# Design review: a two-helix minibinder against a DUF3253 domain

The surface covered here is one face of a DUF3253 domain-containing protein from a Planctomycetaceae bacterium. It combines a helix (Arg52 to Glu64), short strand segments around Phe69, Glu70 and Tyr80, and a loop from Ile71 to Leu78. Greasy side chains such as Phe60, Ile62, Phe69 and Leu78 sit beside charged ones, notably Arg42, Glu64 and Glu70. Everything below, structures and outcomes alike, was computed; nothing was measured in an assay.

Target sequence: MQASDTLTPQLRDHCTQVLEAYLIRDAASRSASPDYSGWLDRITRMDGLTARDLTSAHGFLIAEGLLRFEITGRSVGLQYQVSTLGRDMLRKANATSEEDEPDARTDVEEPDTRSAA

The binder is a 66-residue minibinder that lays two helices on this face. In the starting model, its helix 1 ran along the target's Ala63, Glu64, Phe69 and Ile71, while its helix 2 covered Arg42, Phe60, Ile62 and Leu78. Binder Asp35, in the loop between the helices, met target Ser75.

Starting binder sequence: DEAEEEEEEELLERKMRRFLSRLARLLREFRETDDSEERREIKADIRGFLRVYREILRERRRRRRR

This is the structural model for those sequences.
Amino acid sequence: MQASDTLTPQLRDHCTQVLEAYLIRDAASRSASPDYSGWLDRITRMDGLTARDLTSAHGFLIAEGLLRFEITGRSVGLQYQVSTLGRDMLRKANATSEEDEPDARTDVEEPDTRSAA
Amino acid sequence: DEAEEEEEEELLERKMRRFLSRLARLLREFRETDDSEERREIKADIRGFLRVYREILRERRRRRRR
């Protein structure tokens, strides 16, 4: 189980959180400024994640093409943007969660370890 | 199951190629930018890349041993 299968589950959770945070900031920035370029400053702090966790999450997200970066040539660091692929991944994750979540009823109510086979 | 393992290996190799292409871009940008904030953040992204890459290689090695 070592969670090395697809990366550790912890890193996967962190990547999802970071990606969602960028989308939230994107929506907020788009609402707050008509001049918003679509690119965001690096997220350097998040509750529950260390700086090392953020570094690893950024590395994974960029490597997978879920988060894009841009060079501006100004003293503001890199700019970041969730890619179309990243939006799709979150949409699928949310849809799966929402669809399954509403219904503990119809289903697998953890019935029991009995032997349904 | 060997077919499943083979498919998984090919997916990992394709991911690795895309990974390395994106890393090459980061390395190129690091060499070309003079802006200290950008250099610092590119370095952080490279560091994160290498951590993830190392874990992928360790997992691949672990699977091949099995």

Each trial altered the parent sequence, meaning the best design so far.

## 1. Ile42Phe + Phe49Asn

This pair of mutations, both on helix 2 of the binder, was predicted to bind far more weakly, so the starting design remained the parent sequence. In the parent, binder Ile42 lay against target Ile71 and Leu78, and binder Phe49 covered target Ile62 and Ala63. The variant could not be placed reliably on the target, so its new contacts are unknown. A likely contributor is the polar Asn49, which offers a greasy patch little in return for the lost ring. The larger Phe42 may also have mattered; the pair cannot be separated.

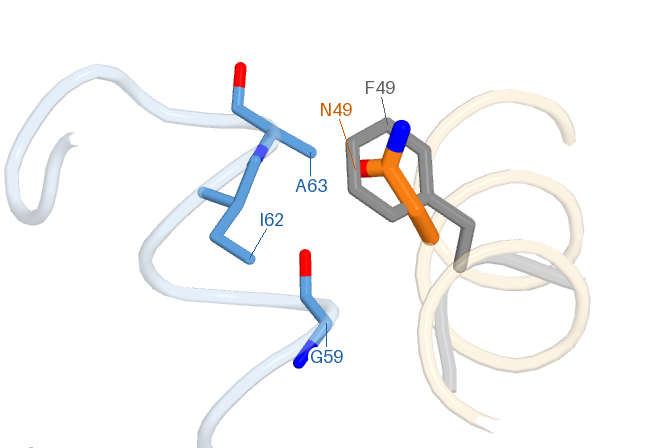
Close-up of Phe49Asn, with the old side chain in gray, the new one in orange and target residues Gly59, Ile62 and Ala63 in blue. Throughout, dashed lines are the polar contacts of just the one model drawn; a bond that most other predictions lack is treated as absent in the text.

## 2. Glu41Asp + Arg63Lys

The predicted effect was positive, and both mutations were carried into the parent sequence. Binder residue 41, on helix 2, faces target Arg42 and Leu78. Asp41 kept what Glu41 had: contact with both residues and a side-chain hydrogen bond to the backbone of Leu78. Residue 63, near the binder's C-terminus, had no steady target contact before or after. Nearby, binder Arg51 gained a hydrogen bond to target Ser56. Because the contacts at 41 were unchanged, they do not explain the gain; the shorter acid may simply fit more easily.

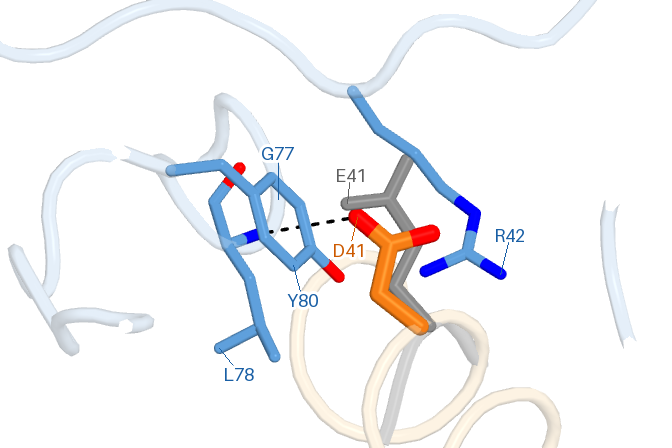
Close-up of Glu41Asp beside target residues Arg42, Gly77, Leu78 and Tyr80.

## 3. Glu37Gln + Phe49Leu

The new double mutant outperformed its parent in silico and replaced it. At the start of helix 2, binder Glu37 had only grazed the target's 75–77 loop, whereas Gln37 settled against Gly77. Further along, Leu49 kept Phe49's contact with target Ala63 but gave up Ile62. Binder Arg22, on helix 1, took up contact with Ile62 instead. One plausible reading is that the smaller but still greasy Leu49 suited this patch while leaving room for its neighbor. Which mutation brought the benefit is not resolved.

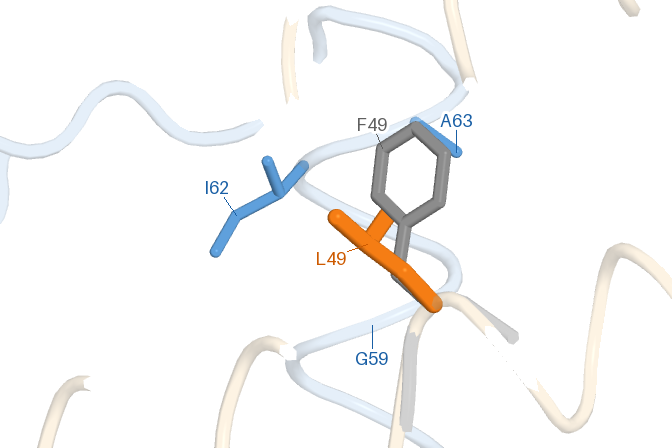
Close-up of Phe49Leu beside target residues Gly59, Ile62 and Ala63.

## 4. Arg25Tyr + Gly48Leu + Val52Arg

These three mutations together underperformed badly in silico, and the parent sequence stayed as it was. Binder Arg25, on helix 1, had rested on target Phe69 and formed a salt bridge with Glu70. On helix 2, Gly48 lay close to the target's Thr55, Ser56 and Gly59 without firm contact, and Val52 covered Phe60. No dependable placement emerged for the variant. Tyrosine cannot replace the charge that Arg25 offered Glu70, which probably hurt, but the shares of Leu48 and Arg52 remain unknown.

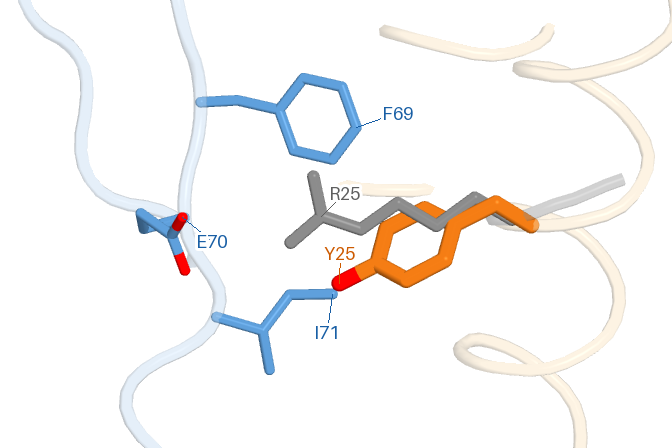
Close-up of Arg25Tyr, with the variant laid onto the earlier design's pose, beside target residues Phe69, Glu70 and Ile71.

## 5. Arg25Tyr + Asp35Asn + Asp41Ser

Predicted binding was much weaker with this trio, and the parent sequence was retained. Here the model did show the new contacts. Binder Tyr25 still lay against target Phe69, but the salt bridge to Glu70 was gone. In the binder's loop, Asn35 lost Asp35's hydrogen bond and contact with Ser75. On helix 2, Ser41 only skimmed Arg42 and Leu78, where Asp41 had held both. All three mutations removed a charge, and the lost pairing with target Glu70 is a reasonable part of the explanation, though not one that can be isolated.

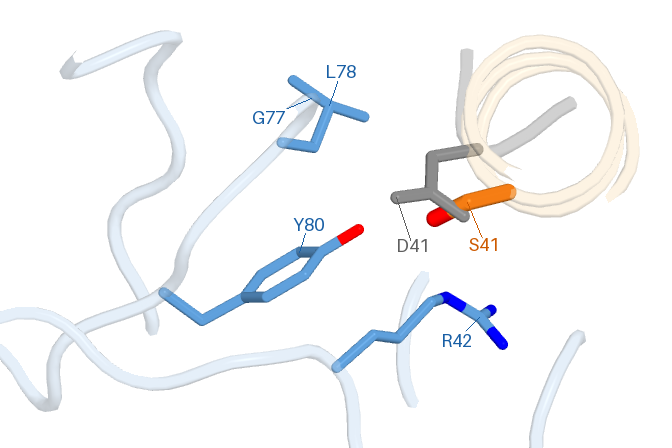
Close-up of Asp41Ser beside target residues Arg42, Gly77, Leu78 and Tyr80.

## 6. Arg22Asn + Asp45Lys

The predicted effect was strongly negative, so neither mutation was kept. Binder Asp45, on helix 2, had formed a salt bridge with target Arg42, a hydrogen bond with Tyr80, and contact with Ile62. Binder Arg22, on helix 1, had reached the backbone of Ile62 with its side chain and lain against that residue. The variant had no trustworthy placement. Lys45 would set a positive charge near the positive Arg42, the likeliest source of trouble, although shortening Arg22 to asparagine could also have contributed.

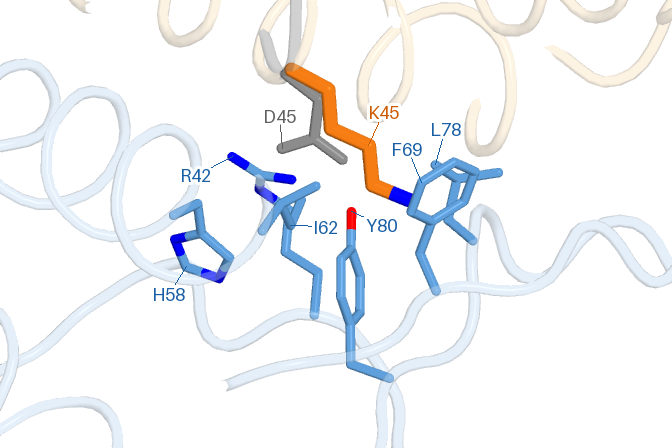
Close-up of Asp45Lys, with the variant laid onto the earlier design's pose, beside target residues Arg42, His58, Ile62, Phe69, Leu78 and Tyr80.

## 7. Asp41Asn + Ile42Gln

This neighboring pair on helix 2 was predicted to bind far more weakly than the parent sequence, which therefore stood. Asn41 still touched target Arg42 but lost Asp41's contact with Leu78 and the hydrogen bond to its backbone. Gln42 continued to touch Leu78, as Ile42 had. Binder Asp35 also let go of target Ser75. Asparagine is close to aspartate in size but has no negative charge to offer Arg42, which may account for some of the loss. Putting a polar side chain at 42 may account for more.

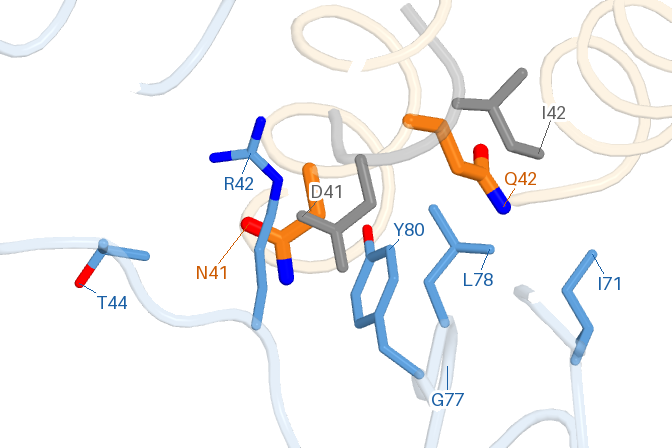
Close-up of Asp41Asn and Ile42Gln beside target residues Arg42, Thr44, Ile71, Gly77, Leu78 and Tyr80.

## 8. Glu29Leu + Asp45Glu

The double mutant underperformed in silico, by a plain margin rather than a drastic one, and the parent sequence was unchanged. On helix 1, binder Leu29 kept Glu29's contact with target Ile71. On helix 2, Glu45 preserved the salt bridge with Arg42 and the hydrogen bond to Tyr80, and also touched Leu78. Losses appeared nearby: binder Asp41 no longer rested on Arg42, and binder Glu38 gave up its hydrogen bond to the backbone of Gly73. The longer acid at 45 may have crowded its surroundings, but the contacts give no clear verdict.

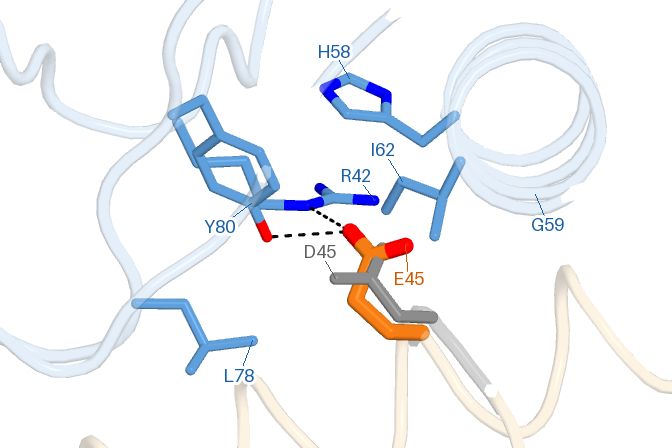
Close-up of Asp45Glu beside target residues Arg42, His58, Gly59, Ile62, Leu78 and Tyr80.

## 9. Leu11Glu + Lys15Phe + Glu38Ala

This combination was predicted to bind more tightly, and all three mutations entered the parent sequence. Binder residue 11, early in helix 1, had no steady target contact in either form. At position 15 on the same helix, Phe15 exchanged Lys15's salt bridge with target Glu64 for contact with Ala63 and Glu64, while binder Arg18 formed a salt bridge with Glu64. On helix 2, Ala38 lost Glu38's hydrogen bond to the Gly73 backbone but stayed against Gly77. The added greasy surface at 15 plausibly helped, with Arg18 still answering Glu64's charge; the individual contributions are not known.

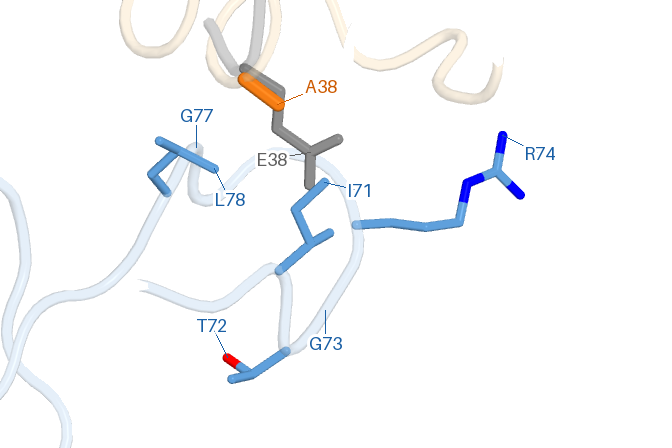
Close-up of Glu38Ala beside target residues Ile71, Thr72, Gly73, Arg74, Gly77 and Leu78.

## 10. Glu29Leu + Asp35Ser + Ile56Ala

The predicted effect was close to neutral, and the parent sequence was kept. Binder Leu29 held target Ile71 and added contact with Phe69. In the loop, Asp35 had used its side chain to hydrogen-bond the backbone of Ser75, Val76 and Gly77; Ser35 retained only the bond to Val76, along with contact with Ser75. Near the end of helix 2, Ala56 lost Ile56's faint touch on Thr6. The extra greasy contact from Leu29 may have offset the thinner hydrogen bonding at 35.

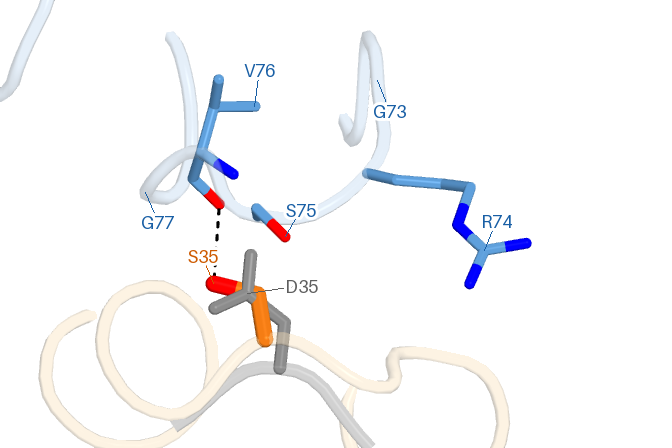
Close-up of Asp35Ser beside target residues Gly73, Arg74, Ser75, Val76 and Gly77.

## 11. Asp35Arg + Asp41Tyr

Both mutations replaced an aspartate, and together they underperformed severely in silico; the parent sequence did not change. Arg35 merely brushed target Ser75 and Val76, without the hydrogen bonds Asp35 had made to the loop backbone. Tyr41 remained against Arg42 and Leu78 and even reached Thr44, but the hydrogen bond to the Leu78 backbone disappeared. More contact surface at 41 evidently did not rescue the pair. Losing the negative charge facing target Arg42 is a sensible partial explanation.

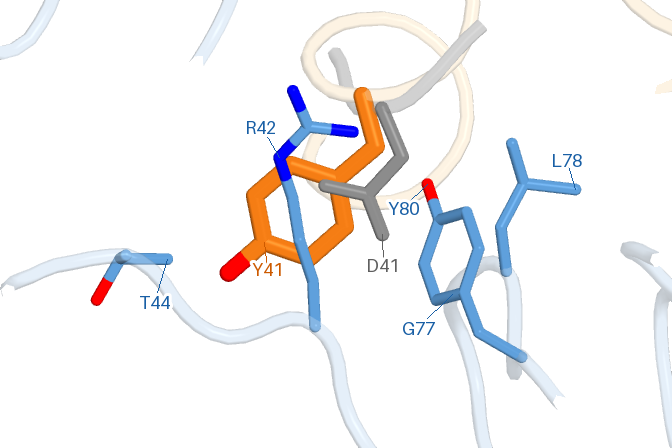
Close-up of Asp41Tyr beside target residues Arg42, Thr44, Gly77, Leu78 and Tyr80.

## 12. Leu26Ile + Asp41Gln

Predicted binding dropped sharply, and the parent sequence was carried on unaltered. The whole binder also shifted on the target, so several changes occurred away from the mutations. On helix 1, Ile26 kept Leu26's contact with target Phe69 and added Leu78. On helix 2, Gln41 still touched Arg42 but lost Leu78 altogether. Elsewhere, binder Arg18 lost its salt bridge with Glu64. Gln41 is polar but uncharged, a weaker match for Arg42 than aspartate, though the shift makes any single cause uncertain.

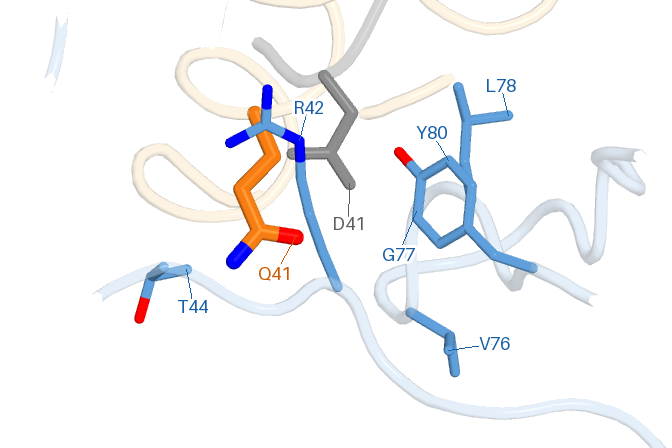
Close-up of Asp41Gln beside target residues Arg42, Thr44, Val76, Gly77, Leu78 and Tyr80.

## 13. Glu29Asp + Arg47Lys

There was next to no predicted change, and the parent sequence was retained. Both mutations were conservative. Binder Asp29, on helix 1, stayed against target Ile71 just as Glu29 had, and binder Lys47, on helix 2, still rested on Thr55 in place of Arg47. Binder Thr33 picked up contact with Ile71. Since each mutation preserved its charge and its neighbor, a flat result is what the contacts would suggest.

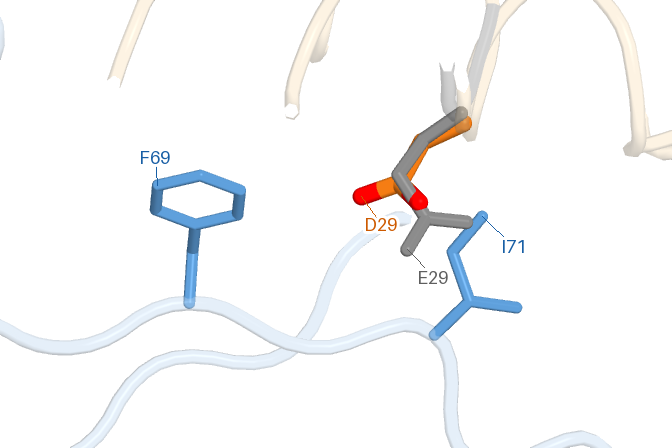
Close-up of Glu29Asp beside target residues Phe69 and Ile71.

## 14. Ala38Ile + Asp41Trp

These helix 2 mutations were predicted to weaken binding greatly, leaving the parent sequence in place. Ile38 stayed against target Gly77, as Ala38 had been. Trp41 touched Arg42, Thr44 and Leu78, yet lost the hydrogen bond to the Leu78 backbone. Around them, binder Gln37 came away from Gly77 and binder Ile42 from Leu78. Two larger side chains so close together probably disturbed these neighbors, and Trp41 also lacked aspartate's charge.

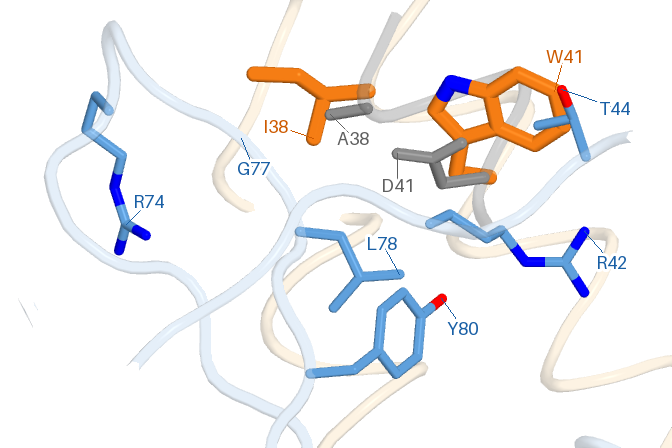
Close-up of Asp41Trp and Ala38Ile beside target residues Arg42, Thr44, Arg74, Gly77, Leu78 and Tyr80.

## 15. Leu26Ile + Arg51Gln

The variant fell far behind its parent in silico, and the parent sequence stayed. Ile26 kept Leu26's contact with target Phe69. On helix 2, binder Arg51 had lain against target Arg52 and hydrogen-bonded its backbone, despite the like charges nearby. Gln51 dropped both interactions and hydrogen-bonded Ser56 instead. Removing a like charge might have been expected to help, so the contacts do not fully account for so large a loss. The shorter reach of glutamine is one possible factor.

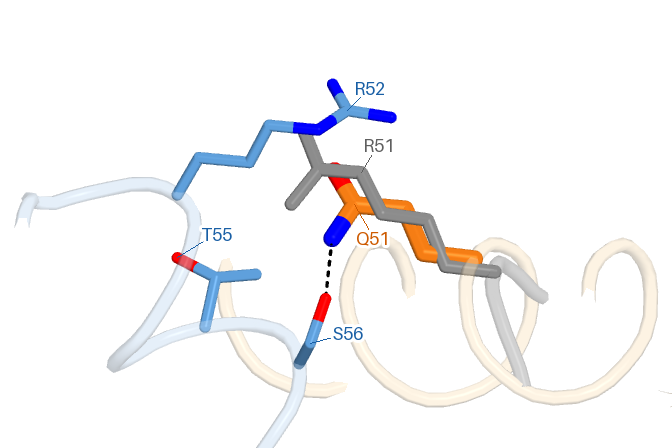
Close-up of Arg51Gln beside target residues Arg52, Thr55 and Ser56.

## 16. Glu29Tyr + Asp35Leu

Predicted binding was essentially level with the parent sequence, which was kept. Binder Tyr29 touched target Phe69, Glu70 and Ile71 and hydrogen-bonded Glu70, a broader hold than Glu29's contact with Ile71. Leu35 gave up all of Asp35's hydrogen bonds to the loop and rested on Val76. Binder Ala38 gained a backbone-to-backbone hydrogen bond with Val76. The aromatic, polar Tyr29 may have compensated for what was lost at 35.

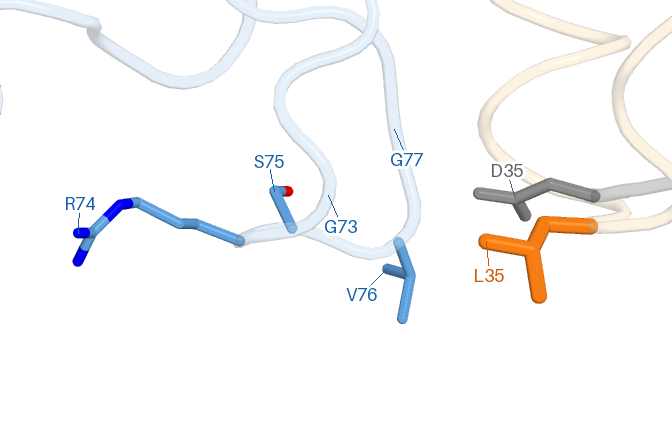
Close-up of Asp35Leu beside target residues Gly73, Arg74, Ser75, Val76 and Gly77.

## 17. Phe15Met + Ile42Met + Glu55Ser

The predicted effect was negative, plainly though not drastically, and the parent sequence again stood. On helix 1, Met15 left target Ala63 and Glu64 for Ala3 and Thr6. On helix 2, Met42 kept Leu78 and added Ile71, while Ser55 lost Glu55's slight touch on Thr8. Binder Arg25 also lost its salt bridge with Glu70. Methionine lacks the aromatic ring that Phe15 had set against Ala63, which may be part of the cause.

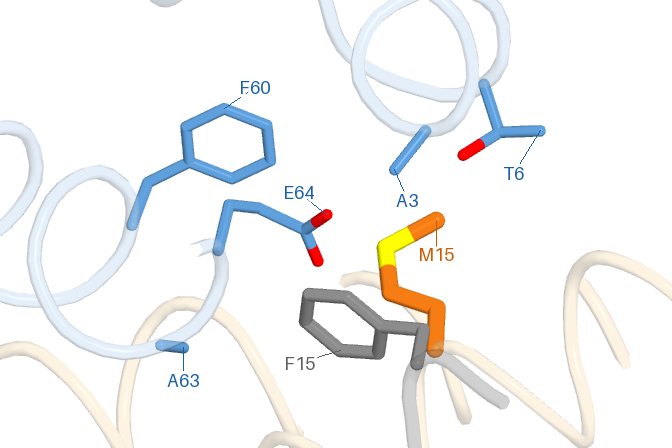
Close-up of Phe15Met beside target residues Ala3, Thr6, Phe60, Ala63 and Glu64.

## The best design

The parent sequence from trial 9 was never overtaken. It carries Leu11Glu, Lys15Phe, Glu37Gln, Glu38Ala, Glu41Asp, Phe49Leu and Arg63Lys, and is predicted to bind far more tightly than the starting design.

Best binder sequence: DEAEEEEEEEELERFMRRFLSRLARLLREFRETDDSQARRDIKADIRGLLRVYREILRERRRKRRR

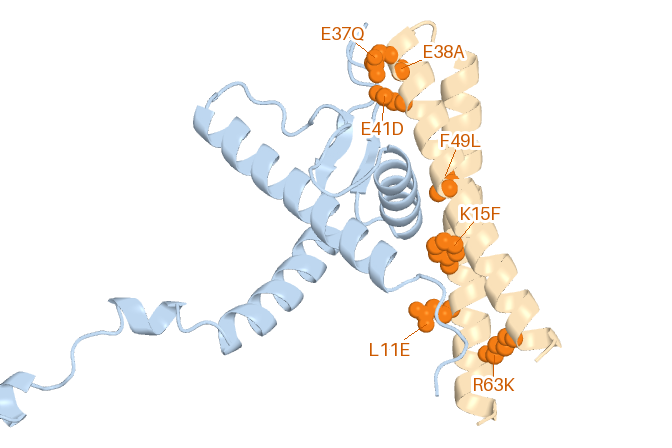
The whole final complex, with the target in pale blue, the binder in pale orange and the side chains that differ from the start shown as orange spheres.

## What this target wants from a binder

The predictions favor acids opposite target Arg42. At binder position 41, aspartate was the best choice seen; serine, asparagine, tyrosine, glutamine and tryptophan all appeared in heavily losing sets, though never alone. Position 45 also favors aspartate: lysine and, less severely, glutamate came with losses, again in combinations.

On helix 1, arginine at 25 suits Phe69 and Glu70, and both sets with tyrosine there fared badly. Leucine at 26 looks safer than isoleucine, and phenylalanine at 15 safer than methionine, but neither comparison was isolated. Arginine at 22 and 51 is also worth keeping, on the thinner evidence of one losing pair each.

On helix 2, greasy side chains are favored at 42, 49 and 52. Isoleucine at 42 was never bettered, leucine served well at 49, and asparagine at 49 belonged to a failed pair. Small alanine at 38 is compatible with the best design.

Some positions appear forgiving. Position 29 accepted leucine, aspartate or tyrosine in neutral sets, and 47 accepted lysine. Position 35 accepted serine or leucine alongside changes at 29, so its hydrogen bonds may be replaceable. Above all, the predictions advise against giving up the acid at 41 for more contact surface, or placing positive charge beside Arg42.